Q: A tyrosine on a helix of the target, tRNA-specific adenosine deaminase, meets both chains of an antibody Fv.

The target sequence is: MKEADDKDEQFMRKALYEAQRAAEEGEIPIGAVIVCNDRIISRAHNLTEKLHDVTAHAEMQAITAAADLLGGKYLSDCTLYVTVEPCVMCAGAIGWAQIGRIVYGASDEKRGYQFYAPRALHPKAVVTRGVLEAECRQMMQDFFKQKR

The starting Fv is: VH: QVQLVQSGAEVKKPGSSVKVSCKASGGDLTFITFGWVRQAPGQGLEWVGSVMPVINLPNYARKFQGRVTITADKSSNIAYMELTSLRFEDTAVYYCARVRHSSTVNYSPDVGLRMDVWGQGTTVTVSS VL: QSALTQPPSASGSPGQSVTISCTGTYNSDVSIDTVSWYQQHAGKVPKLMIFEATKRASGVPDRFSGSKSGNTASLTVSGLQAEDEADYYCSSVDTQTVRIVFGGGTKLTVL

Co-folded model of the target and the binder:
């Protein structure tokens, strides 16, 4: 478990901009960015409603776009920042992509990968949790409050 | 439809501070982002910064880092921009605007923003 | 110096077309694909005209159009009318910092 640093908050802020974008479109406000060499190479947010695709999670789209930009399928030198703990599906995709580091904000005790598939990630993957956790959680809470 | 109404004109001395307010009303304001843009007399538009009230997430232009504080009160939908250590060149009209994401830029490092609703502007004059 | 460069002025006669350019600085992180255009009449607040380089904002006449090619976005005003006399600003976003950048503005004169 790697400790958060100042760059982690800066990049999680950019994932929160993507979560805001999702909220503006009526999507669940989960955002992600993938960073390589201190540069954002992809950004994405949840699009499950707009695309009618239950797998169109922020992580899935960010991984695909980063791999396309880099011209390869493995992201071993990259960090994924995501505002909410990945689900089992996304943790599997993160594992297949061999992403070297995963940073998430808010934990998801119901759908998060830690409960269902704690070994889904690459054995050498480094995880940091709780970065801007309160902000990431607040965006989710406010979204579901307005839906009631 | 969203409307933005700003506080009135201010006259300030060099070295002092100014705090301009912007109240949003109408529409769904839950995920509003407030932006601040200024325009000195006879000059172009200049970005100052923004805030997301829902999580109090500010973003400042590099030029103003250290002198500007942008905040928001989520319950009242009022954003504030405070500029400190005022100089003569800070004389300008200060606009607030609603900042929206462009809906078609996805899956890439690119990001699009647009300001689709503008406040009436607040004239700030710095004079001795 | 802005990462977006506009000509300081442009002019045309009623009924003609005028094109205003907005060119990105080499090695900047500012995207041309996400350029917005704003119109500002003297003494008035800015108004969004075009976003995503080519899309018209709600209520904007179709004689205003946006385009892009290479590292340049363009605003074209066809069927020029006297009311089109205004300042026009392009704007985009630094993709790494999510900071907005404006061009220097173009004063459009209708002759």
């Amino acid at each position: 478990m790697k400790e958060a640093d100042d760059k982690d908050e800066q990049f999680m802020r950019k994932a929160l901009y993507e979560a805001q974008r999702a909220a503006e479109e009526g999507e669940i406000p989960i955002g992600a960015v993938i960073v390589c060499n201190d540069r954002i190479i992809s950004r994405a947010h949840n699009l499950t409603e707009k695309l009618h695709d239950v797998t169109a999670h922020a992580e899935m789209q960010a991984i695909t776009a980063a791999a396309d930009l880099l011209g390869g399928k493995y992201l071993s030198d990259c960090t994924l920042y995501v505002t909410v703990e990945p689900c089992v599906m996304c943790a599997g995709a993160i594992g297949w992509a061999q992403i070297g580091r995963i940073v998430y904000g808010a934990s998801d005790e119901k759908r998060g990968y830690q409960f269902y598939a704690p070994r889904a990630l690459h054995p050498k993957a480094v995880v940091t949790r709780g970065v801007l956790e309160a902000e990431c959680r607040q965006m989710m809470q406010d979204f579901f409050k307005q839906k009631r | 439809q969203v409307q933005l109404v700003q506080s009135g004109a201010e006259v300030k001395k060099p070295g002092s501070s100014v705090k301009v307010s912007c109240k949003a009303s109408g529409g769904d304001l839950t995920f509003i982002t407030f932006g601040w843009v200024r325009q000195a007399p006879g000059q172009g538009l200049e970005w100052v910064g923004s805030v997301m009230p829902v999580i109090n997430l500010p973003n400042y232009a590099r030029k103003f880092q250290g002198r500007v504080t942008i905040t928001a009160d989520k319950s009242s939908n009022i954003a504030y921009m405070e500029l400190t250590s005022l100089r003569f060149e800070d004389t300008a009209v200060y606009y607030c605007a609603r900042v929206r994401h462009s809906s078609t830029v996805n899956y890439s490092p690119d990001v699009g923003l647009r300001m689709d609703v503008w406040g009436q502007g607040t004239t700030v004059t710095v004079s001795s | 110096q802005s990462a977006l460069t506009q000509p300081p002025s442009a002019s045309g006669s009623p009924g003609q077309s005028v094109t205003i350019s907005c060119t990105g600085t080499y090695n900047s992180d500012v995207s041309i694909d996400t350029v917005s255009w704003y119109q500002q009449h003297a003494g008035k607040v800015p108004k969004l005209m075009i976003f995503e380089a080519t899309k018209r904002a709600s209520g904007v006449p179709d004689r205003f159009s946006g385009s892009k090619s290479g590292n340049t976005a363009s605003l074209t005003v066809s069927g020029l009318q006297a009311e089109d006399e205004a300042d026009y600003y392009c704007s985009s976003v630094d993709t790494q910092t999510v900071r907005i950048v404006f061009g220097g503005g173009t004063k459009l004169t209708v002759l």

How does the antibody sit?

A: Structures and outcomes here are computed, not measured, with each change in binding reflecting a model's assessment of the predicted interface. Numbering runs sequentially along each chain. The tyrosine is target Tyr17. The heavy-chain loops cover its helix and a second one bearing target Gln146, while the light chain also reaches the strand around target Arg39.

Q: What does light-chain glutamine 96 to aspartate do?

A: It is predicted to be very harmful. The glutamine in CDR-L3 rests against target Arg39 and Ile40 and hydrogen-bonds to the latter's backbone. Aspartate is shorter and cannot donate a side-chain hydrogen bond, which may matter, but the variant has no reliable binding arrangement to inspect. The starting design remains the incumbent, the best so far.

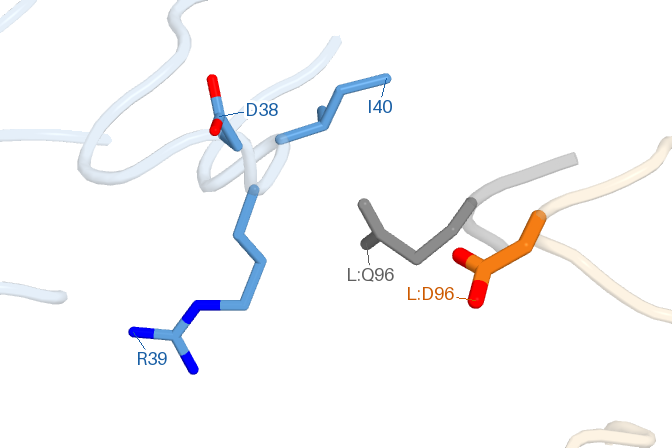
Light-chain glutamine 96 to aspartate, with the old side chain gray, the new one orange, and target Asp38, Arg39 and Ile40 blue. In every panel, a dashed line is a polar contact in that particular model; a bond that most other predictions lack is treated as absent in the text.

Q: And light-chain valine 98 to glutamine?

A: This is computed to be unfavorable, so valine stays. Both side chains lie against target Lys14 and Tyr17, and glutamine adds a hydrogen bond to target Arg43. However, heavy-chain Asn59 and His101 lose their hydrogen bonds to target Tyr17, suggesting that the longer, polar side chain unsettles its surroundings.

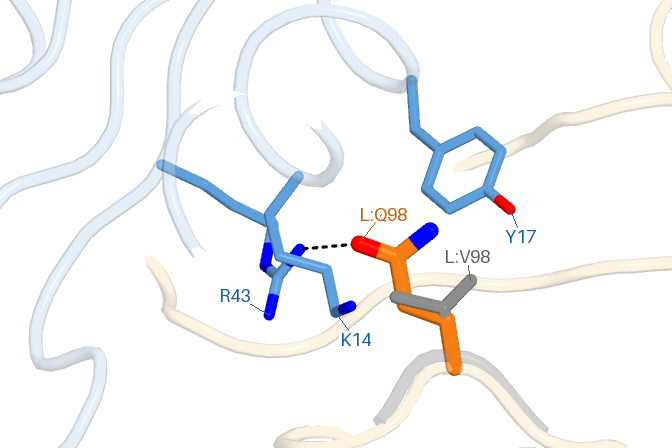
Light-chain valine 98 to glutamine, with target Lys14, Tyr17 and Arg43.

Q: What about heavy-chain aspartate 28 to glutamate with valine 105 to alanine?

A: The pair is predicted to be harmless but no help, and is not kept. Either acid in CDR-H1 only grazes target Gln146, and alanine in CDR-H3 gives up just a faint contact with target Arg21.

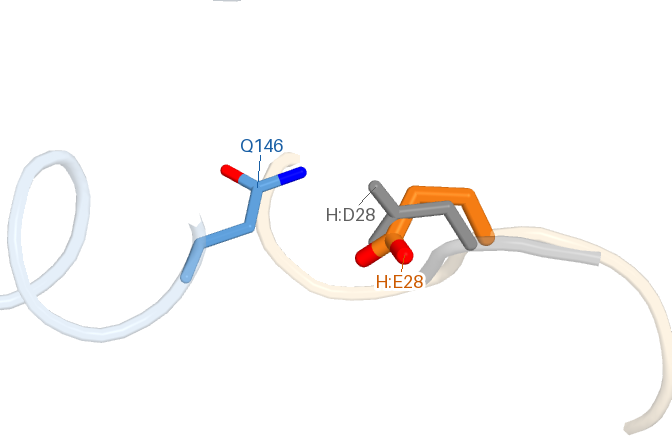
Heavy-chain aspartate 28 to glutamate, with target Gln146.

Q: How does light-chain aspartate 29 to threonine fare?

A: The substitution is predicted to be harmful and is dropped. The aspartate in CDR-L1 forms a salt bridge with target Arg39. Neutral threonine hardly reaches that arginine, so the lost charge pair is the likely cause.

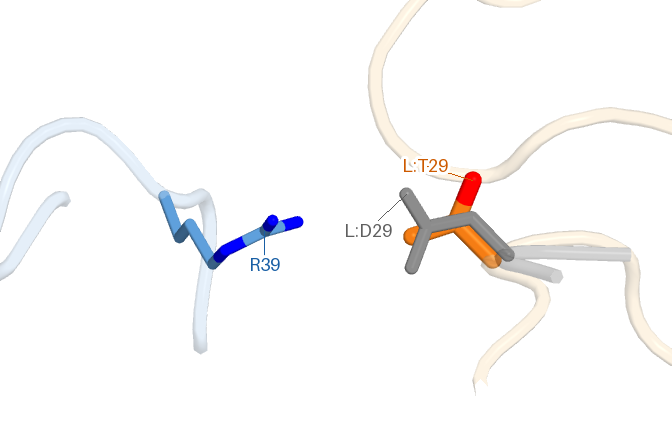
Light-chain aspartate 29 to threonine, with target Arg39.

Q: What comes of heavy-chain histidine 101 to phenylalanine with serine 102 to asparagine?

A: Together they are computed to be favorable, and this variant becomes the incumbent. Phenylalanine gives up histidine's side-chain hydrogen bonds but keeps the backbone bond to target Glu24, and it packs against target Tyr17 as well as Gln20, Arg21 and Glu24. A nonpolar ring plausibly suits the tyrosine and the carbon stems of those polar residues. Heavy-chain Asn102 gains a backbone hydrogen bond to target Arg21, and Pro58 in CDR-H2 gains one to target Arg13. Neither substitution can take sole credit.

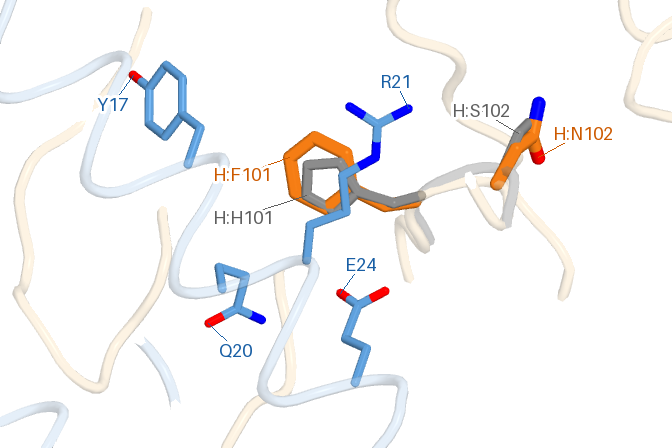
Heavy-chain histidine 101 to phenylalanine and serine 102 to asparagine, with target Tyr17, Gln20, Arg21 and Glu24.

Q: Then heavy-chain phenylalanine 101 to valine?

A: That is computed to be strongly unfavorable, and phenylalanine stays. Valine touches the same target residues and even adds a backbone bond to Arg21, so local contacts alone do not explain it. A small, branched side chain probably covers the helix less fully. Elsewhere, heavy-chain Phe31 comes away from target Gln20, and heavy-chain Pro58 loses its bond to target Arg13.

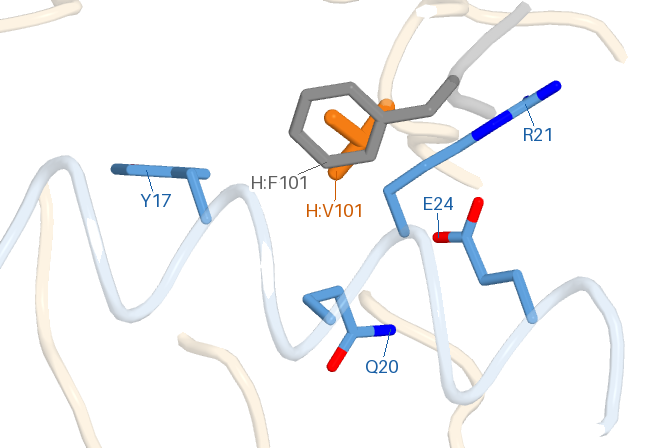
Heavy-chain phenylalanine 101 to valine, with target Tyr17, Gln20, Arg21 and Glu24.

Q: Take heavy-chain leucine 57 to valine and tyrosine 107 to threonine, with light-chain threonine 95 to methionine.

A: The combination is predicted to be very harmful and is set aside. Valine in CDR-H2 still meets target Arg13 but no longer Leu132 or Glu135. The tyrosine in CDR-H3 lies on target Gln61 and Ala65, whereas threonine only brushes the alanine. Methionine preserves the backbone bond to target Arg43. The two smaller side chains are the likelier culprits, though neither is tested alone.

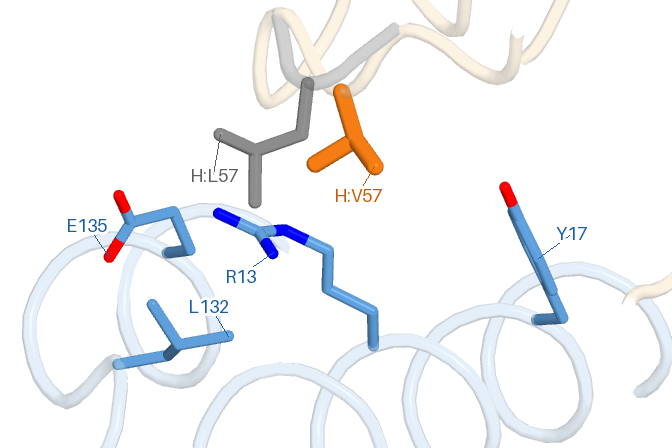
Heavy-chain leucine 57 to valine, with target Arg13, Tyr17, Leu132 and Glu135.

Q: What of heavy-chain phenylalanine 31 to proline, phenylalanine 101 to histidine and valine 111 to threonine?

A: These are computed to be highly unfavorable, and none is kept. Heavy-chain Phe31 bridges two target helices, touching Gln20 and Ala23 on one and Met139, Asp142, Phe143 and Gln146 on the other. Proline loses nearly all of this, including a backbone bond to target Gln20. Histidine hydrogen-bonds to target Glu24 but packs only against Arg21, while threonine keeps valine's contact with target Arg43. The loss of both phenyl rings probably dominates.

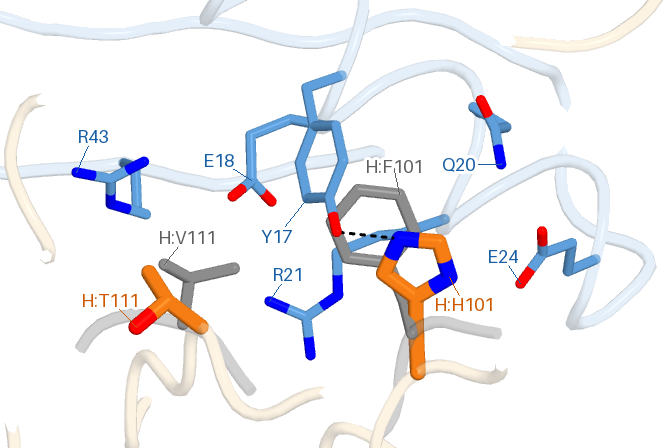
Heavy-chain phenylalanine 101 to histidine and valine 111 to threonine, with target Tyr17, Gln20, Arg21, Glu24 and Arg43.

Q: And heavy-chain phenylalanine 31 to glutamine and arginine 100 to leucine, with light-chain threonine 95 to valine?

A: This set is predicted to be harmful, leaving the incumbent in place. Glutamine hydrogen-bonds to target Gln20 but lacks the ring's broad packing, and leucine forfeits arginine's salt bridge with target Glu24. Either loss could be responsible. Valine retains the backbone bond to target Arg43.

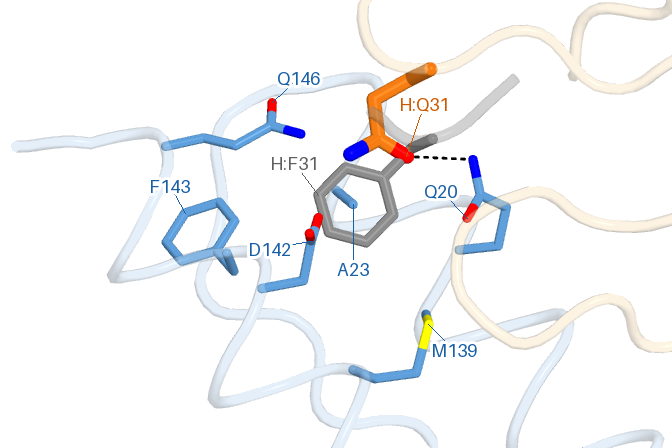
Heavy-chain phenylalanine 31 to glutamine, with target Gln20, Ala23, Met139, Asp142, Phe143 and Gln146.

Q: How about heavy-chain aspartate 28 to serine, leucine 57 to glutamine and phenylalanine 101 to leucine?

A: The result is computed to be strongly unfavorable, and the variant is discarded. Serine, like aspartate, skims target Gln146. Glutamine keeps target Arg13 but loses Leu132 and Glu135. The new leucine stops packing against target Glu24, though its backbone bond survives. This fits a preference for a ring at heavy-chain 101, but the glutamine may share the blame.

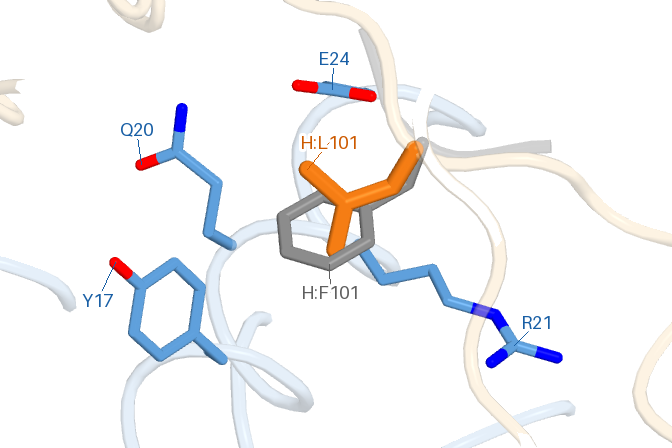
Heavy-chain phenylalanine 101 to leucine, with target Tyr17, Gln20, Arg21 and Glu24.

Q: What happens with heavy-chain asparagine 59 to leucine, phenylalanine 101 to valine and serine 103 to asparagine?

A: They are predicted to be very harmful and are not adopted. In the incumbent, heavy-chain Asn59 lightly touches target Tyr17, and heavy-chain Ser103 grazes target Glu25 and Lys50. The variant has no dependable pose for comparison. Valine at heavy-chain 101 is costly alone and could account for the result.

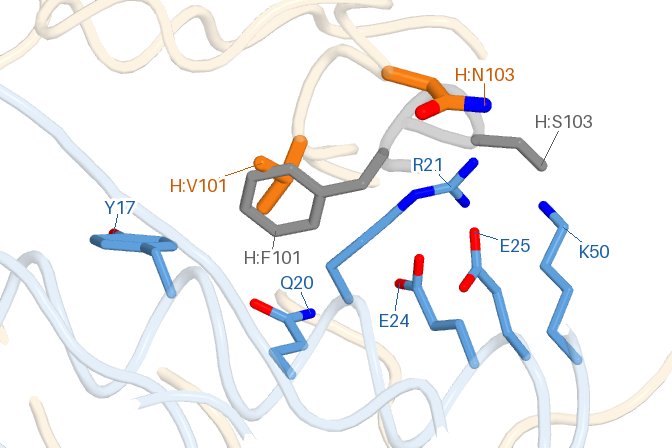
Heavy-chain phenylalanine 101 to valine and serine 103 to asparagine, with target Tyr17, Gln20, Arg21, Glu24, Glu25 and Lys50.

Q: And heavy-chain asparagine 102 to serine, threonine 104 to serine and proline 109 to alanine?

A: These are predicted to be harmless, with no gain to carry forward. Heavy-chain Ser102 keeps the backbone bond to target Arg21 and adds a side-chain one. Heavy-chain Ser104 stays against target His45 but loses a backbone bond to target Lys50. Alanine holds the backbone bond to target Arg43 and picks up Ile41. The exchanges may cancel, and they hint that the earlier gain owes more to heavy-chain Phe101 than to Asn102.

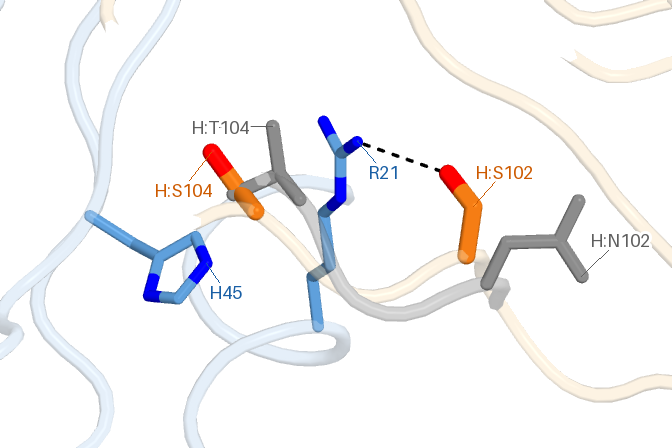
Heavy-chain threonine 104 to serine and asparagine 102 to serine, with target Arg21 and His45.

Q: What does light-chain aspartate 29 to glutamine do?

A: It is computed to be unfavorable, so aspartate stays. The salt bridge with target Arg39 becomes a neutral hydrogen bond. Since threonine also falls short, the negative charge appears to be what counts.

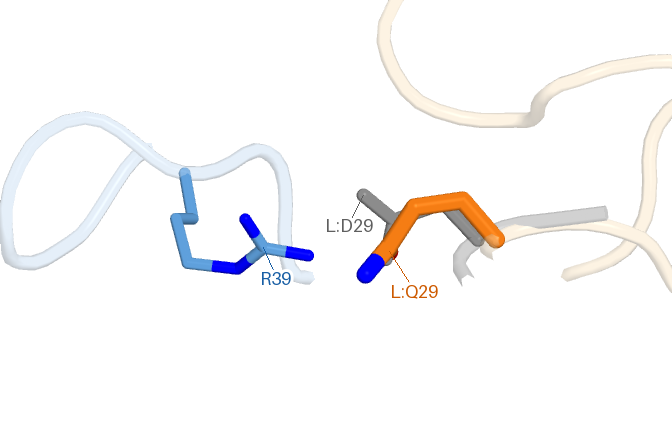
Light-chain aspartate 29 to glutamine, with target Arg39.

Q: What about heavy-chain asparagine 106 to leucine?

A: The substitution is predicted to be helpful and joins the incumbent. Asparagine in CDR-H3 has no consistent target contact, whereas leucine settles against target Leu51 and Gln61. Covering this partly nonpolar patch apparently outweighs the loss of heavy-chain Asn102's backbone bond to target Arg21.

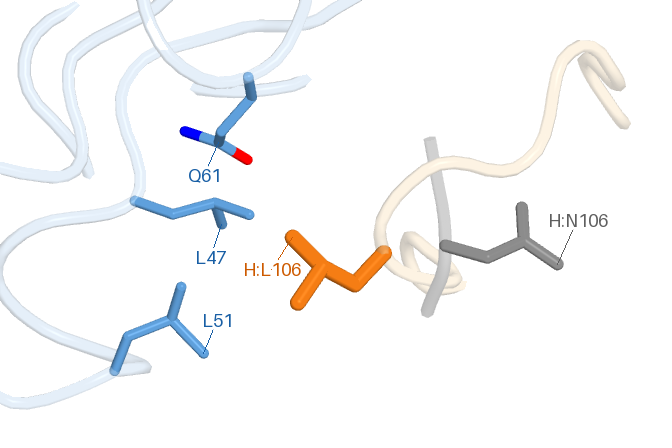
Heavy-chain asparagine 106 to leucine, with target Leu47, Leu51 and Gln61.

Q: How do heavy-chain isoleucine 55 to proline, serine 103 to asparagine and serine 108 to asparagine fare?

A: The trio is computed to be unfavorable and is dropped. Proline keeps isoleucine's contacts with target Leu16, Glu135 and Met139, and the asparagines remain as peripheral as the serines. These contacts offer no explanation. Neighboring contacts do shift, with heavy-chain Val54 leaving target Met139, so proline may reshape CDR-H2.

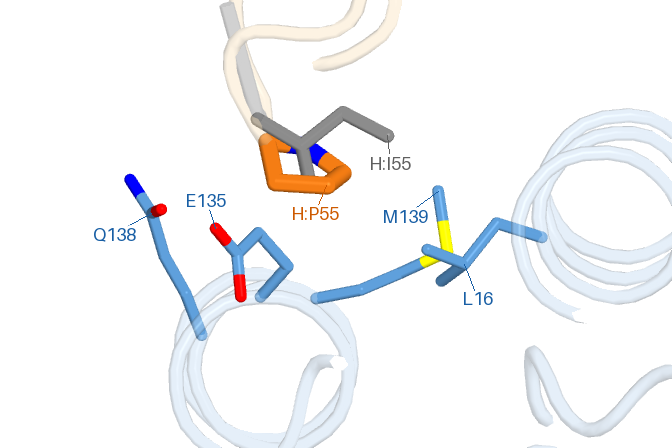
Heavy-chain isoleucine 55 to proline, with target Leu16, Glu135, Gln138 and Met139.

Q: And heavy-chain aspartate 28 to asparagine, proline 53 to lysine and aspartate 110 to glutamate?

A: This variant is computed to be favorable and becomes the incumbent. Asparagine turns a glancing contact with target Gln146 into a hydrogen bond, and glutamate gains a backbone bond to target Arg21 where aspartate only brushes it. Neither proline nor lysine steadily touches the target, though nearby heavy-chain Ile55 and Leu57 gain contacts with target Gln138 and Leu16, respectively. The individual contributions cannot be separated.

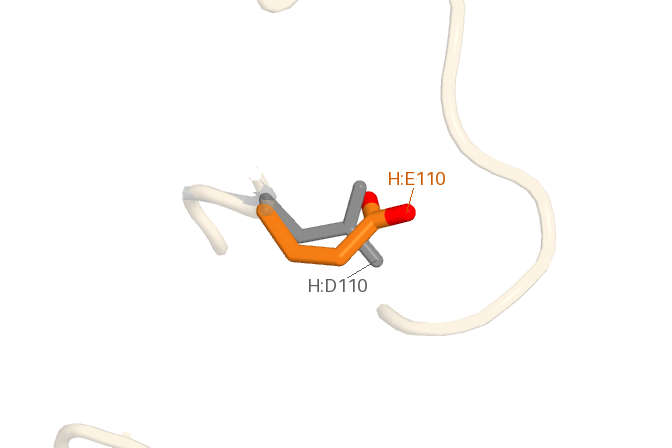
Heavy-chain aspartate 110 to glutamate, with no target residue close enough to be drawn.

Q: Which design is best overall?

A: That last incumbent, which is predicted to bind far better than the start and has a confidently modelled interface. It carries heavy-chain Asn28, Lys53, Phe101, Asn102, Leu106 and Glu110, with the light chain unchanged.

Its sequence is: VH: QVQLVQSGAEVKKPGSSVKVSCKASGGNLTFITFGWVRQAPGQGLEWVGSVMKVINLPNYARKFQGRVTITADKSSNIAYMELTSLRFEDTAVYYCARVRFNSTVLYSPEVGLRMDVWGQGTTVTVSS VL: QSALTQPPSASGSPGQSVTISCTGTYNSDVSIDTVSWYQQHAGKVPKLMIFEATKRASGVPDRFSGSKSGNTASLTVSGLQAEDEADYYCSSVDTQTVRIVFGGGTKLTVL

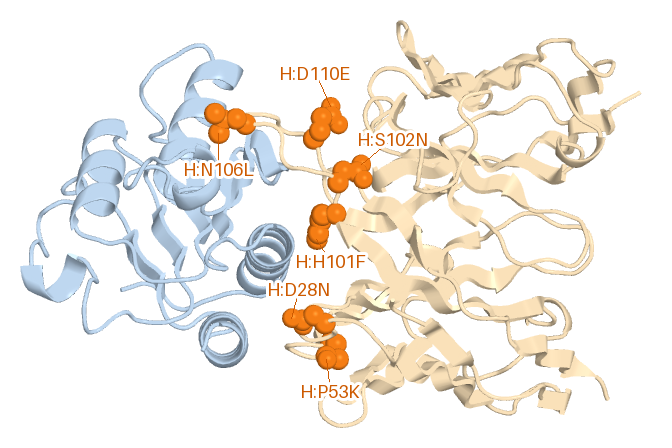
The final complex, with the target pale blue, the binder pale orange and side chains that differ from the start as orange spheres.

Q: What does this target want from a binder?

A: The predictions favor phenylalanine at heavy-chain 101, against the helix running from target Tyr17 to Glu24, and leucine at heavy-chain 106, against target Leu51 and Gln61. On the light chain, they favor negatively charged Asp29 opposite target Arg39, Gln96 bonding to the backbone of target Ile40, and compact, nonpolar Val98 beside target Tyr17.

Grouped substitutions give less certain support for heavy-chain Phe31 bridging two helices, bulky Leu57 and Tyr107, and Arg100 facing target Glu24, as well as an amide at heavy-chain 28 near target Gln146.

The predictions disfavor shrinking the large packing residues, neutralizing light-chain Asp29 or placing aspartate at light-chain 96. They also warn against adding a hydrogen bond at the expense of the surrounding fit.